# Side-chain swaps in a minibinder against a Eubacteriales DUF3598 protein

Target, a DUF3598 domain-containing protein from Eubacteriales: MEHTYLFKPGCWRAEGFYHIGAERTAPMTGKVTLVRDEAHWTLTGFLDAAFENEPLHAENTYTISATANPMELAWTAENPTLGKLEGAFVVLPSIITSSYTAPDGVHSGSEMLMQISETEYKMQGVLNEHGDPVCWWEGRLTYEPTC

Starting minibinder, 83 residues: MLSVEEVIEVTREMLEDKELNSIKIVKFLQENVKDFSDEDLERIRKALEGNEHFQRVVQIHGSQKPLTPERFSKFLRRLRDER

This is the structural model for those sequences.
């Protein structure tokens, strides 16, 4: 089964939970749009976590490019809190992973997406400070044929 | 218990440690602001809102939206009022 996330143009709905520290958890929703043509390979998305007193909203646009390694895609992003991020996707038979170290030398992140079907992935991700987790999220991505 | 001034002082010391995980800073505040009035929390906000490290702590543990005095105030009230 070939990977669809990152490769098939279209939209993905994210649903799951966002965790801050050991004790804060909220329902999470989001949307991710892939644009891929001869000139552009971008992944644009947002997430919303429904914390009762202070909802969380985050947006990112990833610019993706091929590398000399066929199992690897390079990406860059601008993050309003963490700055310019540079990372890589590693594309394995049923799993896509992503990782980066932020330019502040403090934060790093990773995410894993496991393919369930052509239209569904399970995902988990974590944000670390000096290698220790501070936030993590988990959920599902479901392909939506109409944006 | 710590006074408002002591909480500010200790938090500033923690913020100077660039290797300290922000969970420890948030936990310290949460444990030490439980009995503070809204006026006390406003004193803390005014003392810390200009610190770039504190701004990132609030964004990581809250929203990544641009920070305003109101958002700092809501963050501190959340720490006081949440379990």
């Amino acid at each position: 089964m070939e990977h669809t996330y990152l490769f098939k143009p279209g939209c993905w709905r994210a649903e799951g939970f966002y965790h801050i520290g050991a004790e804060r958890t909220a329902p999470m929703t989001g949307k991710v749009t892939l644009v891929r043509d001869e000139a552009h390979w971008t992944l644009t998305g947002f997430l919303d976590a429904a914390f009762e007193n202070e909802p969380l909203h985050a947006e990112n646009t990833y610019t993706i490019s091929a590398t000399a390694n066929p199992m690897e895609l390079a990406w860059t992003a601008e993050n309003p809190t963490l700055g310019k991020l540079e990372g890589a996707f590693v594309v394995l038979p049923s799993i896509i992973t992503s990782s980066y170290t932020a330019p502040d030398g403090v934060h790093s992140g990773s995410e894993m997406l496991m393919q369930i079907s052509e239209t569904e992935y399970k995902m988990q991700g974590v944000l670390n400070e000096h290698g220790d987790p501070v936030c993590w999220w988990e959920g599902r991505l479901t392909y939506e044929p109409t944006c | 218990m710590l006074s408002v001034e002591e909480v500010i002082e200790v938090t500033r010391e923690m913020l100077e440690d660039k290797e300290l995980n922000s969970i420890k800073i948030v936990k310290f505040l949460q444990e030490n602001v439980k009995d503070f009035s809204d006026e006390d929390l406003e004193r803390i906000r005014k003392a810390l809102e200009g610190n770039e490290h504190f701004q990132r702590v609030v964004q990581i543990h809250g929203s990544q939206k641009p920070l305003t005095p109101e958002r700092f105030s809501k963050f501190l009230r959340r720490l006081r009022d949440e379990r």

The site on the target spanned β-strands and neighbouring loops. It combined nonpolar side chains (Ile20, Leu56, Leu127, Val134) with polar ones (His57, Thr81, His107, His130), the acidic Glu54, Asp104 and Glu129, and the basic Arg24. The starting binder could not be placed reliably on the target. All structures and binding outcomes were computed, and none was tested by experiment.

## 1. Ser63Thr

Swapping binder loop residue Ser63 for threonine was predicted to be harmful. Threonine kept the hydroxyl and added a methyl group, but neither design had a dependable binding mode, so contacts could not explain the result.

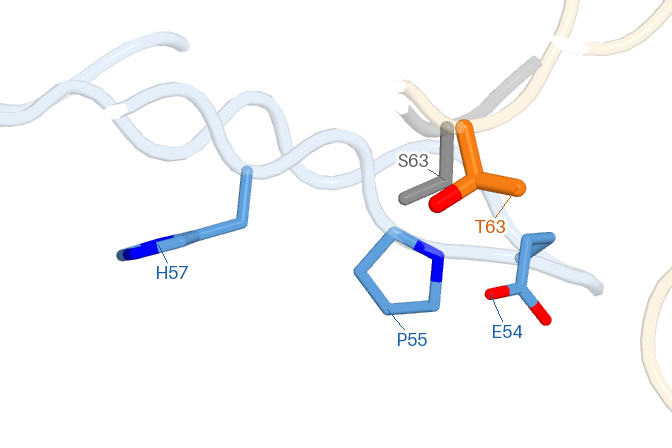
Ser63Thr is shown with the old side chain in gray, the new one in orange, and target Glu54, Pro55 and His57 in blue. Dashes in these pictures mark polar contacts in a single prediction; the description keeps to bonds found in a majority of the models.

## 2. Lys65Leu, Arg71Gly and Phe75Val

Predicted affinity decreased with Lys65Leu in the loop and Arg71Gly and Phe75Val in helix 5. The swaps removed positive charge and an aromatic ring, and glycine tends to destabilize helices. Placement remained uncertain, leaving the cause unresolved, and the starting design was retained.

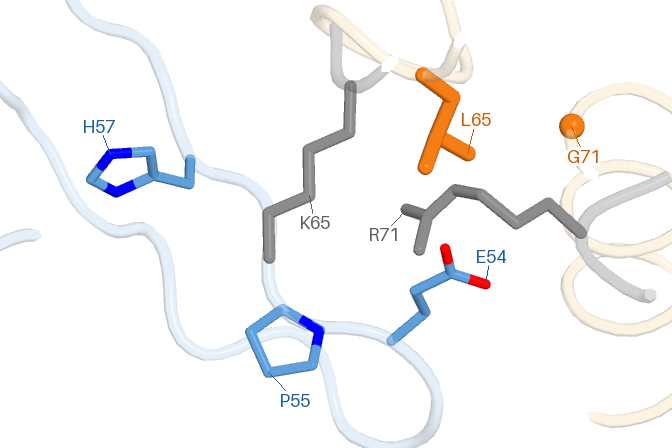
Lys65Leu and Arg71Gly are shown with target Glu54, Pro55 and His57.

## 3. Ser22Gly and Lys65Tyr

Pairing Ser22Gly in helix 2 with Lys65Tyr in the loop gave a predicted loss against the starting design. One swap removed a hydroxyl and the other traded a charge for an aromatic ring, but there was again no trustworthy interface to interpret.

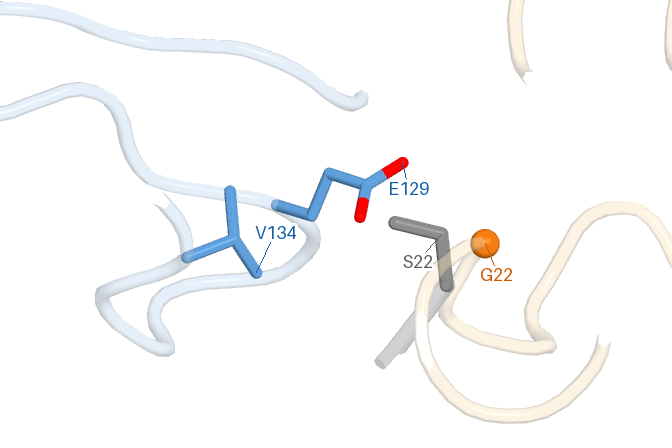
Ser22Gly is shown with target Glu129 and Val134.

## 4. Lys65Gln

Lys65Gln alone produced a large predicted gain. The binder now adopted a well-defined position, with Gln65 lying against target His57 and hydrogen-bonding to its backbone. A neutral amide, able both to donate and to accept hydrogen bonds, plausibly suited this exposed strand better than lysine. The earlier leucine and tyrosine lacked that group, although neither was tested alone. This variant became the best design so far.

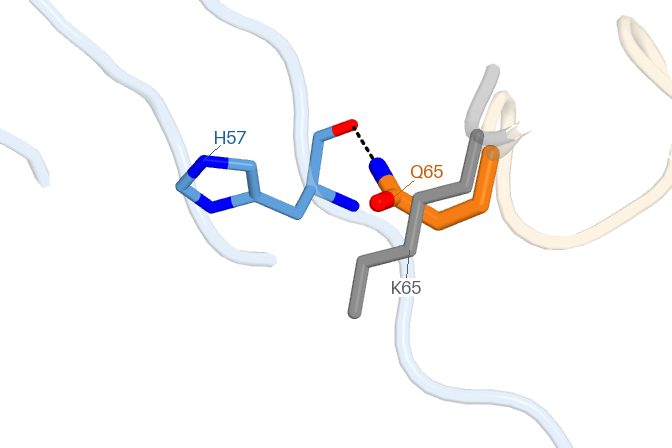
Lys65Gln is shown with target His57.

## 5. Glu19Lys, Ser22Asp and Glu82His

Together, Glu19Lys, Ser22Asp and Glu82His were predicted to be strongly deleterious. Binder Ser22 had hydrogen-bonded to target Glu129 through both backbone and side chain. Aspartate kept the backbone bond but brought a negative charge beside the glutamate, probably causing repulsion.

In the binder's loops, Lys19 only grazed target His130, against which Glu19 had rested, and His82 lost the salt bridge from Glu82 to target Arg24. Binder Asn21 gained contacts while Ile23 and His61 lost some. No single swap could be blamed, and none was kept.

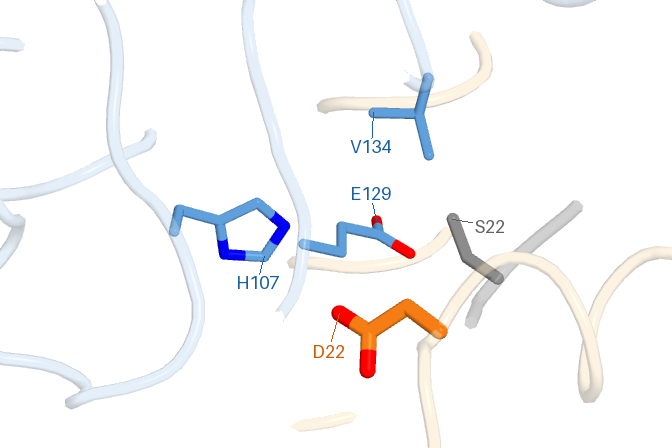
Ser22Asp is shown with target His107, Glu129 and Val134.

## 6. Lys18Thr, Ile60Trp and Gly62Pro

Predicted affinity fell sharply with Lys18Thr, Ile60Trp and Gly62Pro, and the binder lost its defined placement. Previously, the Lys18 backbone had bonded to target His130, Ile60 in helix 4 had rested against target His107, and loop residue Gly62 had skimmed target Ile20, Glu54 and Leu56. Tryptophan may have been too bulky, or proline too restrictive for the loop.

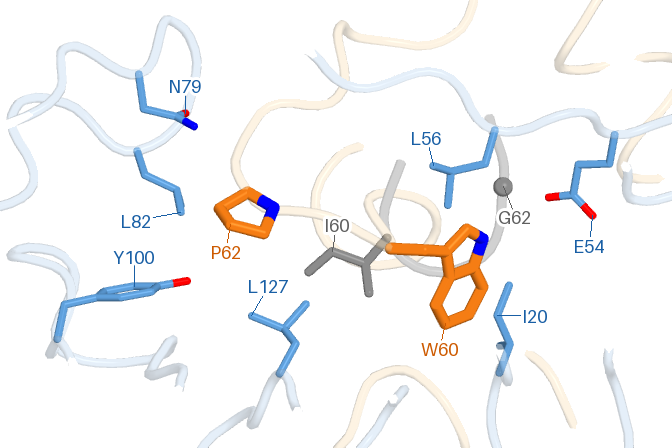
Ile60Trp and Gly62Pro are shown with target residues including Ile20, Glu54, Leu56 and Leu127.

## 7. Ser63Thr

Ser63Thr, now made in the Gln65 design, caused a large predicted loss. Binder Ser63 had formed a backbone-to-backbone hydrogen bond with target His57, whereas the variant could not be positioned reliably. Threonine can make the same bond, so the contacts did not explain the loss, though its branching may have disturbed the loop in this sequence.

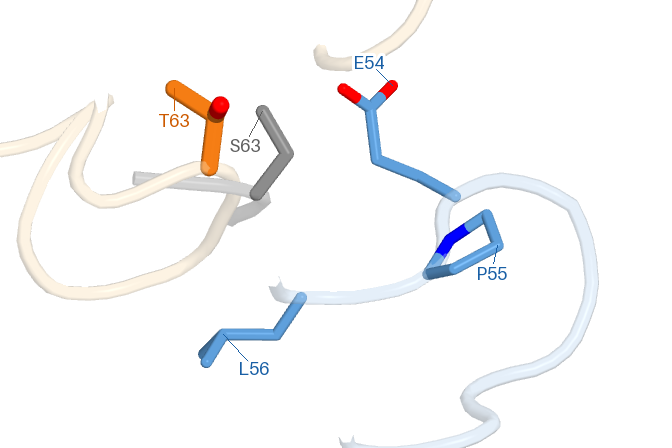
Ser63Thr is shown with target Glu54, Pro55 and Leu56.

## 8. Ile23Lys and Gln64Met

The combination of Ile23Lys and Gln64Met was predicted to be beneficial. In helix 2, Lys23 preserved isoleucine's contact with target Val134, gave up target Gly21 and added a hydrogen bond to the backbone of target Pro133. In the loop, Met64 lost glutamine's hydrogen bond to target Tyr18 but lay against target Thr81 as well as Leu56.

Binder Gln65 moved its hydrogen bond to the backbone of target Pro55, and binder Arg78 gained packing against target Glu54, while binder Lys18 and His61 lost contacts. Either lysine's reach or methionine's flexible, nonpolar chain could have driven the gain. Both swaps joined Gln65 in the best design so far.

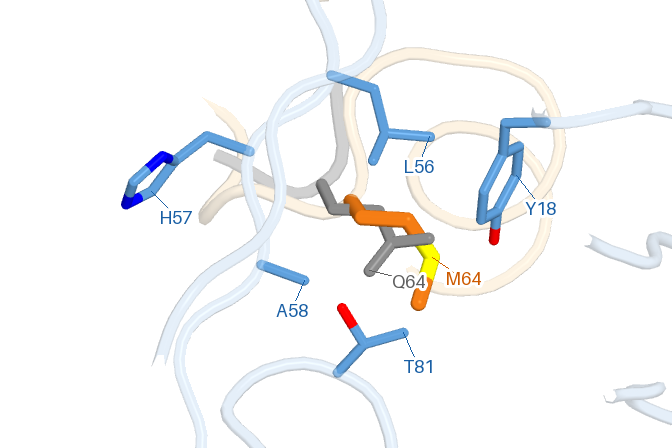
Gln64Met is shown with target Tyr18, Leu56 and Thr81.

## 9. Leu20Asn

Leu20Asn was predicted to be neutral. This binder loop residue had only brushed target Glu129 and His130, and asparagine kept a faint contact with the latter. Although other binder residues gained contacts, the position appeared peripheral, and leucine was retained.

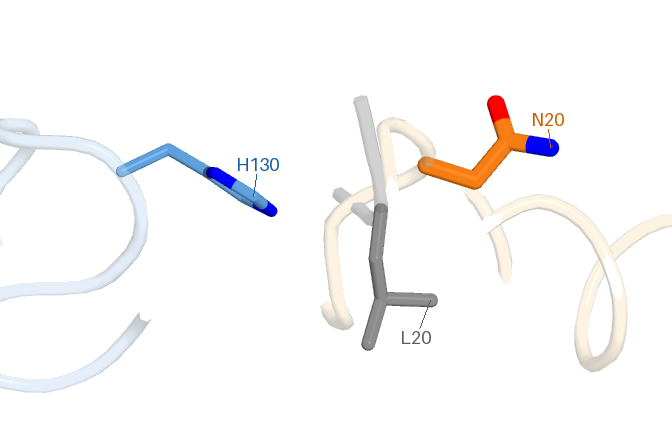
Leu20Asn is shown with target His130.

## 10. Gln59Lys

With Gln59Lys in helix 4, predicted affinity was essentially unchanged. Lysine lost glutamine's hydrogen bond to target Thr81 but still lay against that residue, suggesting that the bond was dispensable. The swap was not carried forward.

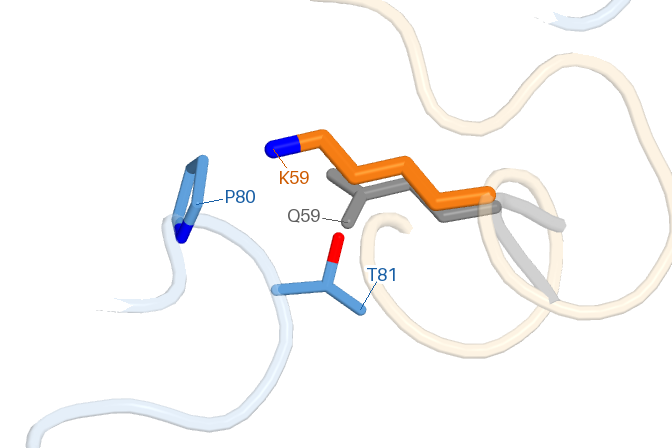
Gln59Lys is shown with target Pro80 and Thr81.

## 11. Arg56His, Gln59Phe and Phe75Asn

A large predicted loss followed Arg56His, Gln59Phe and Phe75Asn, and no dependable binding mode remained. In helix 4, Arg56 had formed a salt bridge with target Asp104, and Gln59 had bonded to target Thr81. Phe75 in helix 5 had scarcely reached target Glu54, so its replacement may instead have affected the binder's own packing. These effects could not be separated.

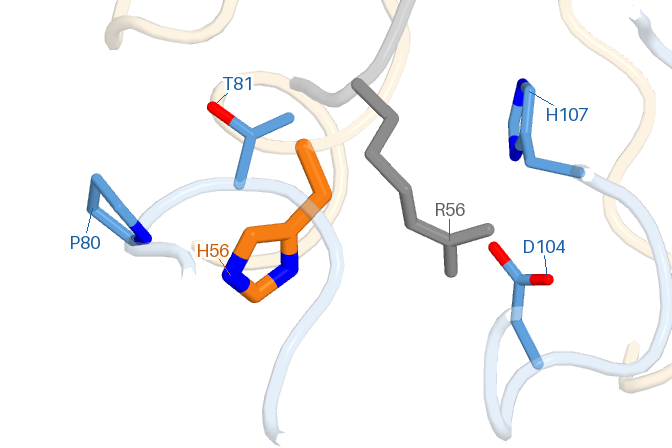
Arg56His is shown with target Thr81, Asp104 and His107.

## 12. Ser22Ala and Lys23Arg

The helix 2 swaps Ser22Ala and Lys23Arg were predicted to be very harmful. Alanine kept the backbone bond to target Glu129 but lacked serine's hydrogen-bonding hydroxyl. Arg23 left target Pro133 and Val134, forming a salt bridge with target Asp132 and a backbone bond to Glu129. Binder Arg56 and His61 also lost their links to target Asp104 and Arg24, respectively. The new salt bridge apparently did not make up for these losses.

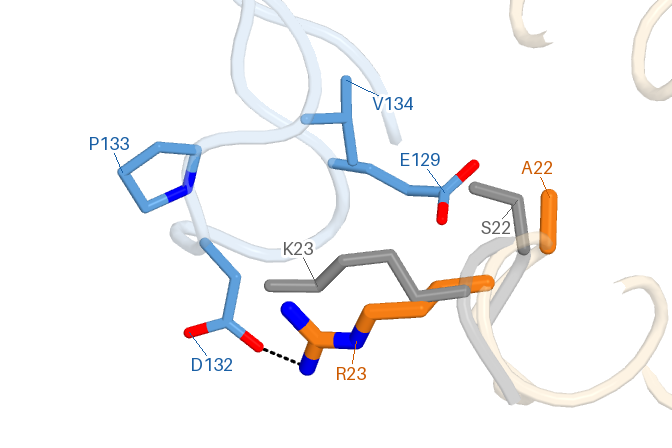
Ser22Ala and Lys23Arg are shown with target Glu129, Asp132, Pro133 and Val134.

## 13. Gly62Ile

Gly62Ile alone greatly decreased predicted affinity. Glycine had made only glancing contact with target Ile20, Glu54 and Leu56, yet replacing it left the binder's placement uncertain. The loop probably needed glycine's small size or backbone freedom, consistent with the earlier proline-containing variant.

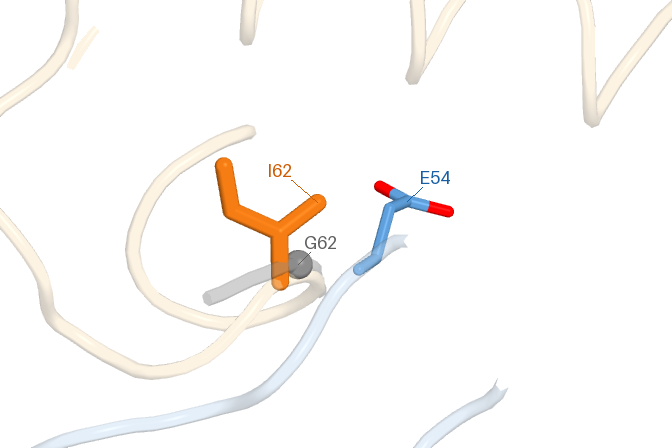
Gly62Ile is shown with target Glu54, with the variant laid onto the earlier design's pose.

## 14. Ser22His, Ile60Tyr and Arg78Tyr

The variant carrying Ser22His, Ile60Tyr and Arg78Tyr suffered a large predicted loss and had no reliable position. Binder Ser22 had bonded to target Glu129, Ile60 had nestled among target Thr81, His107, Leu127 and Val134, and Arg78 in helix 5 had formed a salt bridge with target Glu54. Like tryptophan, tyrosine may have overfilled the space at position 60, but neither swap was isolated.

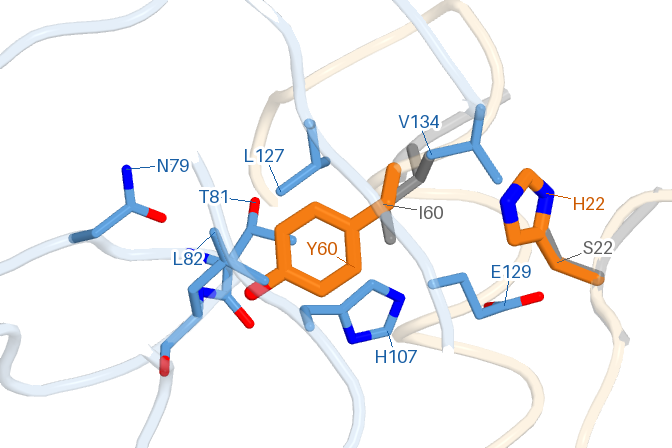
Ile60Tyr and Ser22His are shown with target His107, Leu127, Glu129 and Val134, with the variant laid onto the earlier design's pose.

## 15. Asn21Ser, Gln59Tyr and Met64Leu

Asn21Ser, Gln59Tyr and Met64Leu were jointly predicted to be deleterious. Binder loop position 21 stayed in marginal contact with target Glu129. Tyr59 still lay against target Thr81 but hydrogen-bonded to target Asn79 instead, while Leu64 kept target Leu56 and exchanged Thr81 for Ala58. Despite gains elsewhere, binder Gln65 lost its bond to target Pro55 and binder Arg78 its packing against target Glu54, which may have contributed. Variant 8 remained the best design so far.

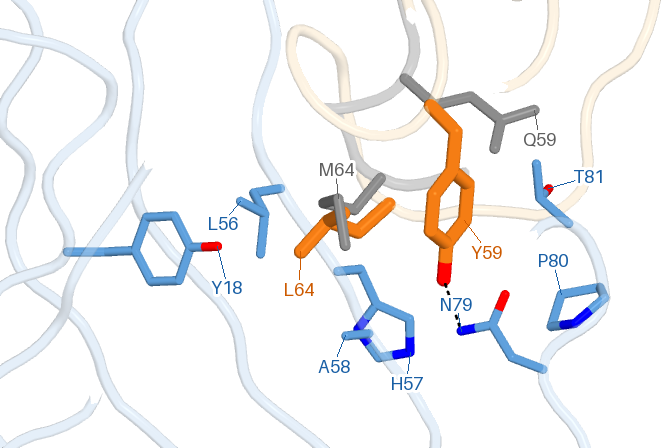
Met64Leu and Gln59Tyr are shown with target residues including Leu56, Ala58, Asn79 and Thr81.

## 16. Asn21Ser, Arg56Met and Ser63Thr

Predicted affinity increased with Asn21Ser, Arg56Met and Ser63Thr, and all three were kept. Binder Thr63 preserved the backbone pairing with target His57 and added packing against target Glu54 and Pro55. Met56 gave up the salt bridge to target Asp104, only brushing it, Thr81 and His107. Binder Ser21 remained marginal, and binder Lys18 regained its backbone bond to target His130.

Threonine's added packing may have helped, but the same swap alone had twice given a predicted loss. Its effect therefore probably depended on the accompanying swaps or on those inherited from variant 8.

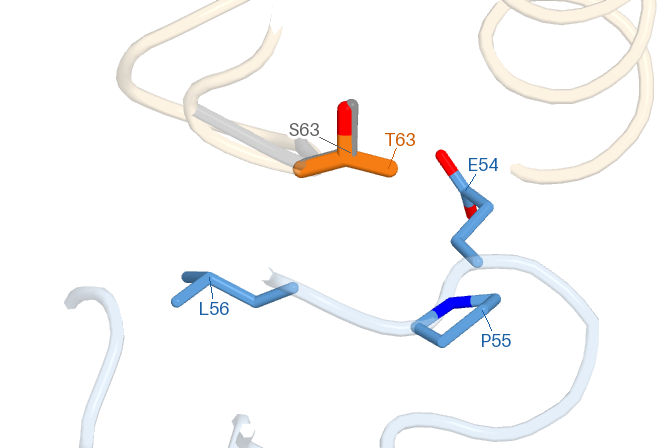
Ser63Thr is shown with target Glu54, Pro55 and Leu56.

## The final design and what the target favored

Variant 16 was the best overall, with a large predicted gain over the start. It carried Asn21Ser, Ile23Lys, Arg56Met, Ser63Thr, Gln64Met and Lys65Gln.

Final sequence: MLSVEEVIEVTREMLEDKELSSKKIVKFLQENVKDFSDEDLERIRKALEGNEHFQMVVQIHGTMQPLTPERFSKFLRRLRDER

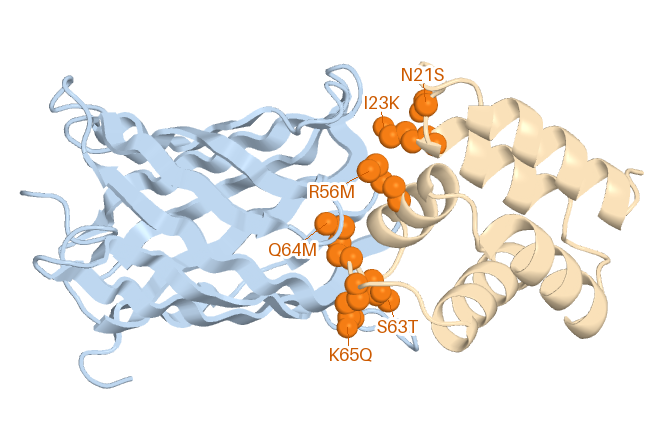
The final complex is shown with the target in pale blue, the binder in pale orange, and side chains that differ from the start as orange spheres.

The predictions favored a binder loop running along target Glu54 to His57, with glycine at 62, backbone pairing at 63, a flexible nonpolar methionine at 64 against target Leu56, and a hydrogen-bonding amide at 65. Gly62 and Gln65 had the clearest support from single swaps. In helix 4, the favored design set the compact, nonpolar Ile60 against target His107, Leu127 and Val134. In helix 2, it offered a small hydroxyl at 22 to target Glu129 and a lysine at 23 to the backbone of target Pro133. Binder Arg78 paired with target Glu54, and the backbones of binder Lys18 and His61 bonded to target His130 and Arg24.

Binder position 20 tolerated asparagine, position 59 accepted glutamine or lysine against target Thr81, and the salt bridge from 56 was not essential. The predictions disfavored bulk at 62 and accepted threonine at 63 only alongside other changes. On the weaker evidence of combined swaps, they also argued against aromatic rings at 59 or 60, arginine at 23, and replacing Ser22, for example with an acid facing target Glu129.